# Fitting an antibody to a Pcc1-like subunit

The site on the KEOPS complex Pcc1-like subunit from a Thermoproteota archaeon posed a problem of mixed chemistry. Along a helix and the neighbouring strands, charged side chains that needed polar partners lay among leucines and isoleucines that favored burial. An antibody Fv had to accommodate both. All structures and binding outcomes described here came from computation, not measurement.

Target sequence: MEVTLSITIRIEGERSLIERIRNALLPDFISTILDDNVEIRGRKAVWKINLAAETISRLRAITNSMLRAISLALEIENILEGMEKDLNNKLNK

Starting Fv: VH: QVQLVQSGAEVKKPGASVKVSCKASGYNSLERVVVWVRQAPGQGLEWMGDLDLDDGKTFYSENFKGRVTMTRDTSTSTVYMELSSLRSEDTAVYYCARRYSNSPRFKHWGQGTLVTVSS VL: DIQMTQSPSSLSASVGDRVTITCQASQDISFYLSWYQQKPGKAPKLLIYYAAKLQDGVPSRFSGSGSGQDYTLTISSLQPEDFATYYCLQFLNNLTTFGQGTKLEIK

Modelled complex:
């Protein structure tokens, strides 16, 4: 008996942030994900990432890999945002 | 394995309606959306609309909104596309296809149904 | 509405040639692009989705690339069975738009 197991990761945030992290991550994960969708809600966006596998062990592995990559991408974006604010403050002084 | 079998060719007069069926055999719960696409003779592909098999929701191309109705019959695994107020420029091959809910992956296609509209 | 422009409209090439077909979207479509092959009298056949992911069973001589507004289908070594019309499809925000097609003729 074959089954397909699936999970959806839903990430909501500022539109440009969501679009940047998706563009950074998607090329590395197109072979892993089932599909994805970005829904624009004004200045916000919702990124839904669908994952599927035939075993729970495999689904857990790809889900954890994706979550770690998202966490890293968000951390990098937070660092870059801080650097941009520092530069803008210097220019406005 | 998913296979899509469409109803046979139709000849219609201007102003009539046509209803094309698309019956799925095999099952893949991840390919939830039925897509209708047409192709006029010698022309490219034109999207008409979508039907989500899980909730029955439809989303029509603005070019066909008001003339197209897509329905499903879950007991027979069949989807229907009805196009009303036919004109000669509606002469085309009409395809059904299946896709994943959020992907440009139109993996399975029906064989096509020729609809000819002539006076 | 998002417009898709394929180039070239038609193309002649010899067996063994490297062939490149492009699609340009009127706005950033963020990898929501697929490529289809259609032979006369047949339904379209999916080749590539998510801009670069090869569909199972498609020969590895087909590849896709691109991002943003500009996407490319490449056939690395053209075979006689590759005579067909090729279409790109964009799917941003659940809106589907086909390119106008590229007819590939084998000499």
């Amino acid at each position: 008996m074959e089954v397909t197991l699936s999970i959806t990761i839903r990430i909501e945030g500022e539109r440009s942030l969501i679009e940047r992290i998706r563009n950074a991550l998607l090329p590395d994960f197109i072979s892993t994900i089932l599909d994805d969708n970005v829904e624009i809600r004004g200045r916000k966006a919702v990124w839904k990432i669908n994952l599927a596998a035939e075993t729970i062990s495999r689904l857990r592995a790809i889900t954890n890999s994706m979550l770690r990559a998202i966490s890293l991408a968000l951390e990098i974006e937070n660092i870059l945002e801080g650097m941009e604010k520092d530069l803008n403050n210097k220019l406005n002084k | 394995q998913v296979q899509l079998v469409q109803s046979g060719a139709e000849v219609k007069k201007p102003g009539a309606s046509v209803k094309v069926s698309c019956k799925a055999s095999g099952y893949n719960s991840l390919e939830r959306v039925v897509v209708w696409v047409r192709q006029a003779p010698g022309q490219g592909l034109e999207w008409m609309g979508d039907l989500d098999l899980d909730d029955g929701k439809t989303f029509y191309s603005e070019n066909f909104k008001g003339r197209v109705t897509m329905t499903r019959d879950t007991s027979t695994s069949t989807v229907y596309m009805e196009l009303s107020s036919l004109r000669s420029e509606d002469t085309a091959v009409y395809y059904c296809a299946r896709r994943y809910s959020n992907s440009p992956r139109f993996k399975h296609w029906g064989q096509g149904t020729l609809v000819t509209v002539s006076s | 509405d998002i417009q898709m422009t394929q180039s070239p409209s038609s193309l002649s090439a010899s067996v063994g040639d490297r062939v490149t077909i492009t699609c340009q979207a009127s706005q950033d479509i963020s990898f929501y692009l697929s490529w289809y092959q259609q032979k006369p009298g047949k339904a379209p056949k999916l080749l590539i989705y998510y801009a670069a992911k090869l569909q199972d069973g498609v020969p590895s001589r087909f590849s896709g690339s691109g991002s943003g507004q500009d996407y490319t289908l490449t056939i690395s070594s053209l075979q006689p069975e590759d005579f067909a019309t090729y279409y790109c499809l964009q799917f941003l925000n659940n809106l589907t738009t086909f390119g106008q097609g590229t007819k590939l003729e084998i000499k």

Antibody residues are marked HC (heavy chain) or LC (light chain), and unmarked residues belong to the target. Numbering runs sequentially along each chain.

At the start, CDR-H1 and CDR-H3 gathered around the target's Leu34 and Asp35, while CDR-L1 and CDR-L2 spanned the helix bearing Arg22 and the strand bearing Asp36. Each mutant was built from, and compared with, the best design so far, called the working design.

## 1. Replacements in CDR-H3 and CDR-L2

HC p.Asn102Lys with LC p.Lys53Phe was predicted to impair binding. HC Asn102 had rested against Asp35 and Asn37, with a backbone hydrogen bond to Asp35, and LC Lys53 had touched Ser31. The mutant could not be placed reliably on the target, so its contacts offered no explanation. The starting design was retained.

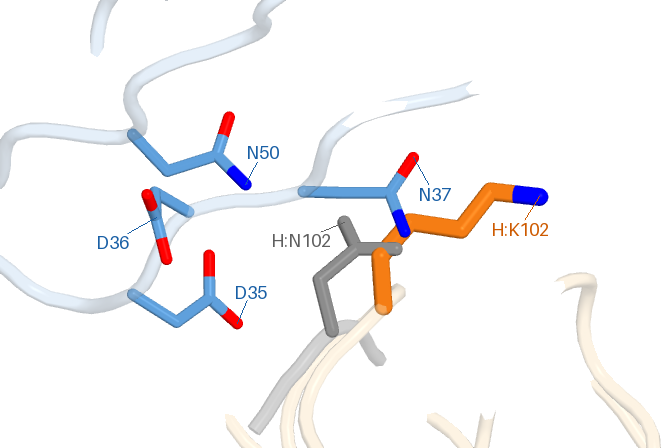
HC p.Asn102Lys is shown near Asp35, Asp36, Asn37 and Asn50, with the old side chain gray, the new one orange and target residues blue. In every panel, a dashed line is a polar contact in that particular model; only those that persist from model to model count as bonds in the text.

## 2. Replacements in CDR-H1 and CDR-H3

Predicted binding was improved by HC p.Ser29Arg with HC p.Asn102Trp. The tryptophan preserved the asparagine's contacts and also reached Asp36, Lys48 and Asn50, plausibly because its broad ring could cover more of the strand surface. HC position 29 made no steady contact before or after, although a contribution from it could not be excluded. Both replacements entered the working design.

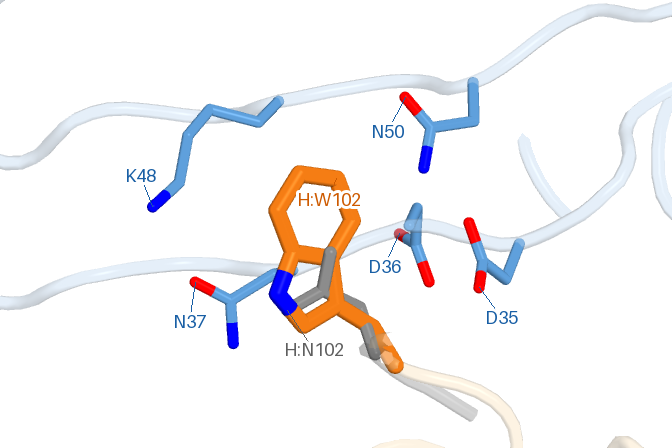
HC p.Asn102Trp is shown with the target's Asp35, Asp36, Asn37, Lys48 and Asn50.

## 3. Alanine in CDR-L2

LC p.Lys53Ala was predicted to stabilize the complex. The lysine had lain against Ile30 and Ser31, whereas alanine touched only Ile30. A methyl group may have suited that nonpolar neighbour better than a long, flexible, charged side chain. The alanine was carried forward.

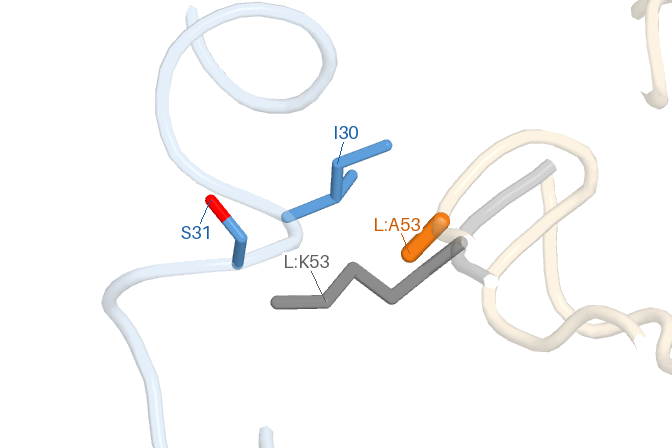
LC p.Lys53Ala appears beside the target's Ile30 and Ser31.

## 4. Glutamate and alanine in the heavy chain

HC p.Leu30Glu with HC p.Ser103Ala greatly reduced predicted binding. In CDR-H1, HC Leu30 had nestled against Thr4 and Leu34, while HC Ser103 had only grazed Leu34 and Asp35. No dependable arrangement emerged for the mutant. Burying a carboxylate against leucine could have been costly, but the replacements were not tested separately. Neither was kept.

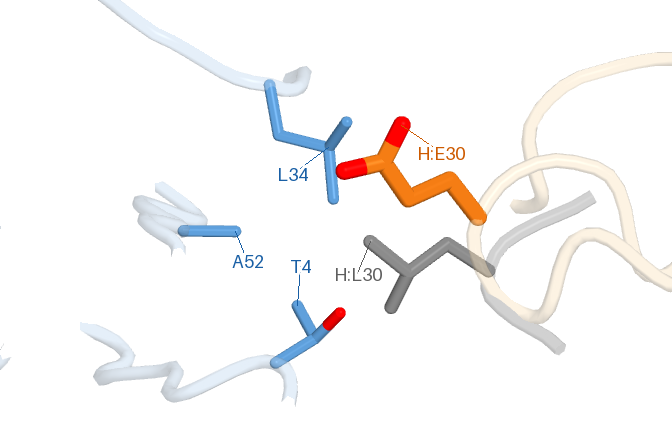
HC p.Leu30Glu is drawn with the target's Thr4, Leu34 and Ala52.

## 5. Replacements in CDR-H3 and CDR-L1

Together, HC p.Tyr100Glu, HC p.Ser101Asn and LC p.Tyr32Arg were predicted to impair binding severely. HC Tyr100 had covered Leu34, the HC Ser101 backbone had bonded to Asp35, and LC Tyr32 had hydrogen-bonded to Arg22 and Asp36. The mutant's placement was uncertain, but like charges may have repelled, with glutamate near Asp35 and arginine near Arg22. The working design stayed as it was.

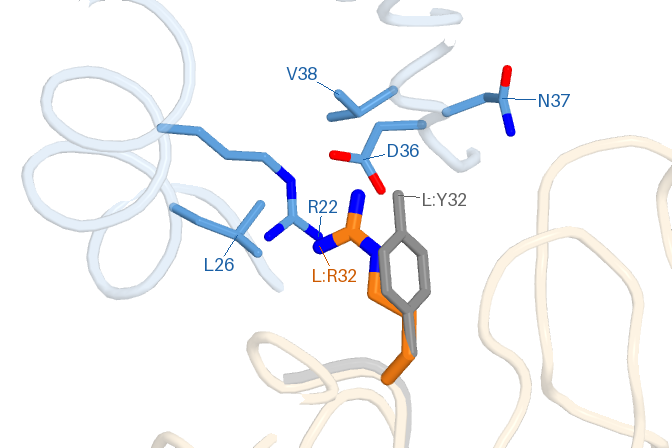
LC p.Tyr32Arg is overlaid on the earlier design's pose, near the target's Arg22, Asp36 and Val38.

## 6. Tyrosine in CDR-L1

With LC p.Ser30Tyr, predicted binding was essentially unchanged. The backbone hydrogen bond to Arg22 persisted, and the tyrosine added hydrogen bonds to Arg15 and Glu19 while lying against Glu19, Val38 and Ile40. LC Tyr32 also gained contacts. However, LC Phe31 lost Leu26, and LC Tyr50 lost Ile33 and Asp35, so gains and losses may have cancelled. The serine was retained.

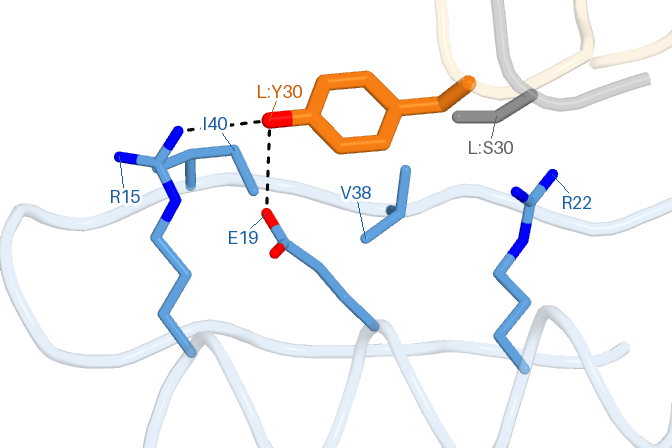
LC p.Ser30Tyr is shown among the target's Arg15, Glu19, Arg22, Val38 and Ile40.

## 7. Replacements across the light-chain loops

LC p.Phe31Lys, LC p.Ala52Tyr and LC p.Asn93Ala were together predicted to destabilize the complex strongly. LC Phe31 had covered Leu26 and Pro27 on the helix, but the lysine merely brushed Asn23. The new tyrosine reached Pro27, the alanine gave up a faint contact with Val38, and LC Tyr50 lost some packing. Removing an aromatic ring from the nonpolar helix face was one likely cost. The mutant was discarded.

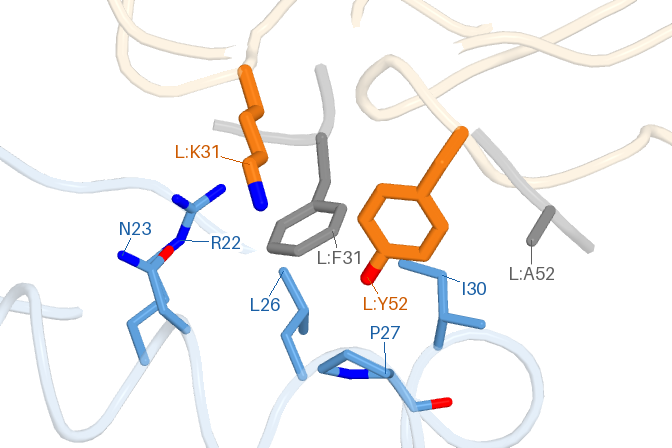
LC p.Phe31Lys and LC p.Ala52Tyr appear with the target's Asn23, Leu26, Pro27 and Ile30.

## 8. Exchanging light-chain tyrosines

Predicted binding was sharply reduced by LC p.Tyr32Trp with LC p.Tyr50Asn. Both tyrosines had hydrogen-bonded to the side chain and backbone of Asp36, and LC Tyr50 had also leaned on Leu26, Ile30 and Ile33. Modelling gave no trustworthy complex. Tryptophan lacks the hydroxyl and asparagine lacks the ring and reach, so either might have disrupted this arrangement. Both tyrosines stayed.

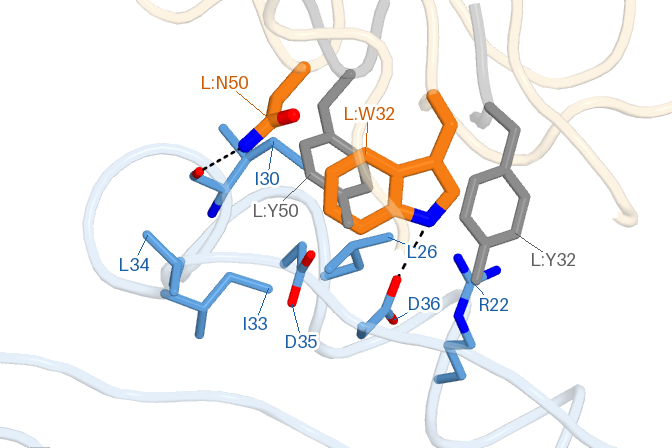
LC p.Tyr50Asn and LC p.Tyr32Trp are drawn near the target's Arg22, Leu26, Ile30 and Asp36.

## 9. Serine and arginine in CDR-H3

HC p.Tyr100Ser with HC p.Ser101Arg was predicted to improve binding. HC Ser100 still touched Leu34 and added a hydrogen bond to Asp35, while HC Arg101 preserved the backbone bond to that aspartate. HC Leu30 also reached Ala52. The small hydroxyl donor and the added positive charge may each have suited this acidic stretch. Both joined the working design.

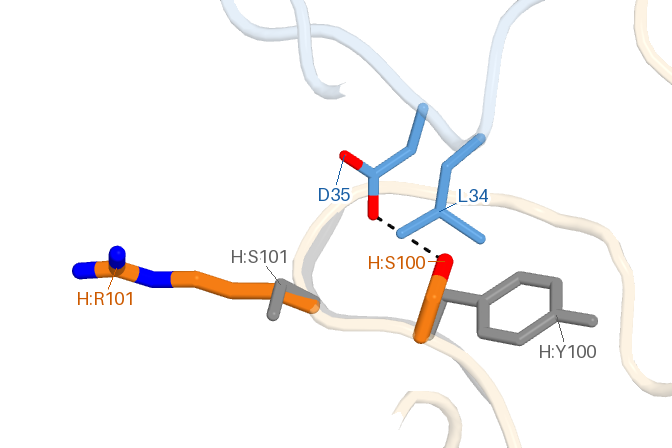
HC p.Tyr100Ser and HC p.Ser101Arg are shown beside the target's Leu34 and Asp35.

## 10. The CDR-L1 tyrosine in a new background

LC p.Ser30Tyr, tried on the updated working design, again left predicted binding about the same. The tyrosine bonded to Arg15 and Glu19 and met Val38 and Ile40, while LC Phe31 and LC Tyr50 lost the same packing as before. The repeat suggested a trade between neighbouring loops' contacts, and the replacement was not adopted.

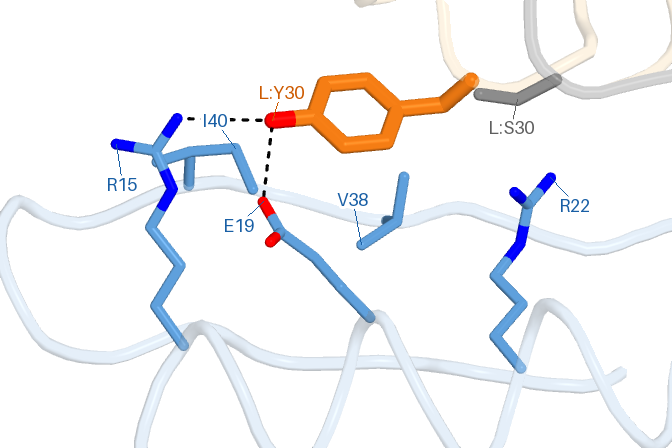
LC p.Ser30Tyr appears with the target's Arg15, Glu19, Arg22, Val38 and Ile40.

## 11. Replacements in CDR-H1 and CDR-L1

The mutant combining HC p.Leu30Ile, LC p.Phe31Trp and LC p.Tyr32Leu was predicted to impair binding greatly. The isoleucine held Leu34 but lost Thr4 and Ala52, whereas the tryptophan met the same helix residues as phenylalanine. LC Leu32 touched only Asn37, and its nonpolar side chain could not replace the hydrogen bonds to Arg22 and Asp36. These losses probably outweighed new contacts made by CDR-H3. Nothing was carried forward.

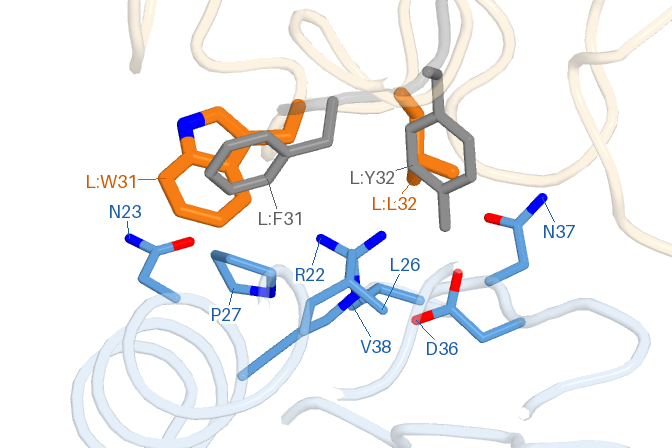
LC p.Tyr32Leu and LC p.Phe31Trp are drawn with the target's Arg22, Leu26, Pro27, Asp36 and Asn37.

## 12. Tyrosine in CDR-H3 and histidine in CDR-L2

HC p.Arg101Tyr with LC p.Tyr50His was predicted to destabilize the complex markedly. HC Tyr101 maintained the backbone bond to Asp35 but removed a positive charge. LC His50 touched Ile30 and Ile33 and bonded to the Ile30 backbone, yet no longer reached Leu26, Asp35 or Asp36. Its shorter side chain seemed unable to bridge helix and strand. Both replacements were dropped.

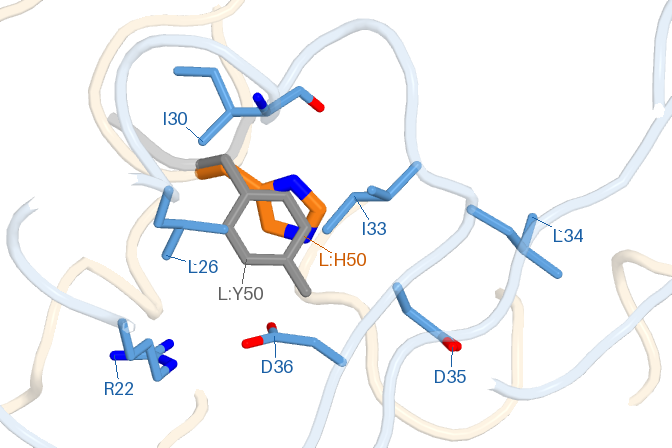
LC p.Tyr50His is shown near the target's Leu26, Ile30, Ile33 and Asp36.

## 13. Exchanging CDR-H3 serines

With HC p.Ser100Gly and HC p.Ser103Tyr, predicted binding was greatly reduced. HC Ser100 had hydrogen-bonded to Asp35, and HC Ser103 had skimmed Leu34 and Asp35. The mutant's geometry remained unresolved. Glycine removed a hydroxyl and may have loosened the loop, while tyrosine may have crowded it. The working design kept both serines.

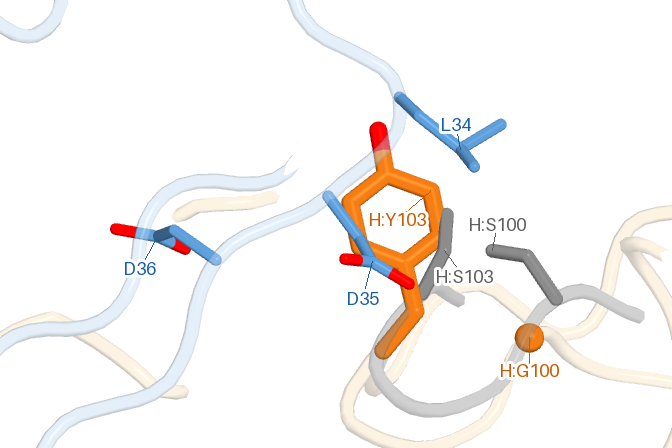
HC p.Ser103Tyr and HC p.Ser100Gly appear beside the target's Leu34, Asp35 and Asp36.

## 14. Replacements in CDR-L1 and CDR-L3

LC p.Ser30Tyr, LC p.Phe31Trp and LC p.Phe91Lys were jointly predicted to improve binding. The tyrosine made its familiar bonds to Arg15 and Glu19, and LC Tyr50 again lost Ile33 and Asp35. The tryptophan, however, covered Asn23, Leu26 and Pro27, holding the Leu26 contact that phenylalanine had lost beside LC Tyr30. The adjacent rings may therefore have cooperated, although LC Lys91, with no steady target contact, could have acted indirectly. All three were adopted.

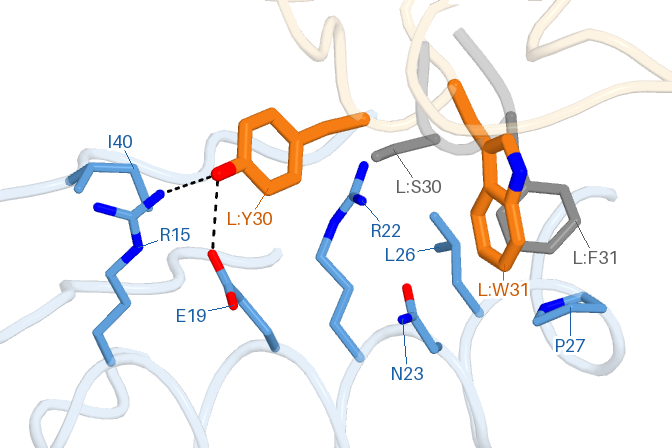
LC p.Ser30Tyr and LC p.Phe31Trp are shown with the target's Arg15, Glu19, Asn23, Leu26 and Pro27.

## 15. The original residues in CDR-H3

Restoring the starting loop through HC p.Ser100Tyr, HC p.Arg101Ser and HC p.Trp102Asn reduced predicted binding. HC positions 100 and 101 lost their hydrogen bonds to Asp35, and the asparagine fell short of Asp36, Lys48 and Asn50. A new backbone bond from HC Ser103 to Asp35 apparently did not compensate. This supported the remodelled loop as a group, and it was retained.

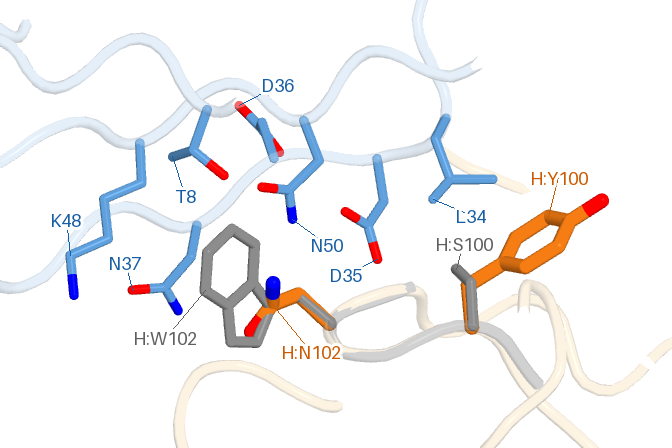
HC p.Trp102Asn and HC p.Ser100Tyr are drawn near the target's Leu34, Asp35, Lys48 and Asn50.

## The resulting design and the target's preferences

Mutant 14 was the best design overall, with predicted binding far better than at the start and a confidently modelled interface. Its HC carried p.Ser29Arg, p.Tyr100Ser, p.Ser101Arg and p.Asn102Trp, and its LC carried p.Ser30Tyr, p.Phe31Trp, p.Lys53Ala and p.Phe91Lys.

Final Fv: VH: QVQLVQSGAEVKKPGASVKVSCKASGYNRLERVVVWVRQAPGQGLEWMGDLDLDDGKTFYSENFKGRVTMTRDTSTSTVYMELSSLRSEDTAVYYCARRSRWSPRFKHWGQGTLVTVSS VL: DIQMTQSPSSLSASVGDRVTITCQASQDIYWYLSWYQQKPGKAPKLLIYYAAALQDGVPSRFSGSGSGQDYTLTISSLQPEDFATYYCLQKLNNLTTFGQGTKLEIK

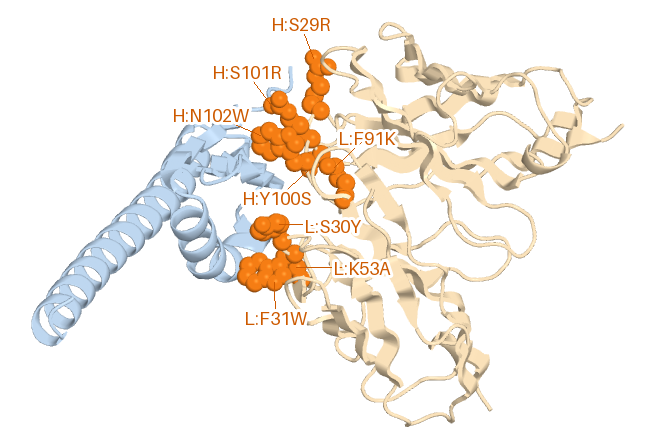
The final complex is shown with the target pale blue, the binder pale orange and side chains that differ from the start as orange spheres.

On the light chain, the predictions favored aromatic side chains that could both pack and hydrogen-bond. LC Tyr32 and LC Tyr50 converged on Asp36, a ring at LC position 31 covered Leu26 and Pro27, and alanine was preferred to lysine at LC position 53. LC Tyr30 extended the interface to Arg15 and Glu19, but accompanied a predicted gain only in combination.

On the heavy chain, they favored HC Leu30 against Leu34, a small hydroxyl at HC position 100 beside HC Arg101, backbone hydrogen bonds to Asp35, and a broad ring at HC position 102 reaching Lys48 and Asn50.

The predictions disfavored mutants that put charges at the packing positions HC 30, HC 102 or LC 31, replaced either tyrosine at Asp36, or paired glycine with added bulk in CDR-H3. Each of these warnings came from combined replacements, so the share belonging to any one residue remained an inference.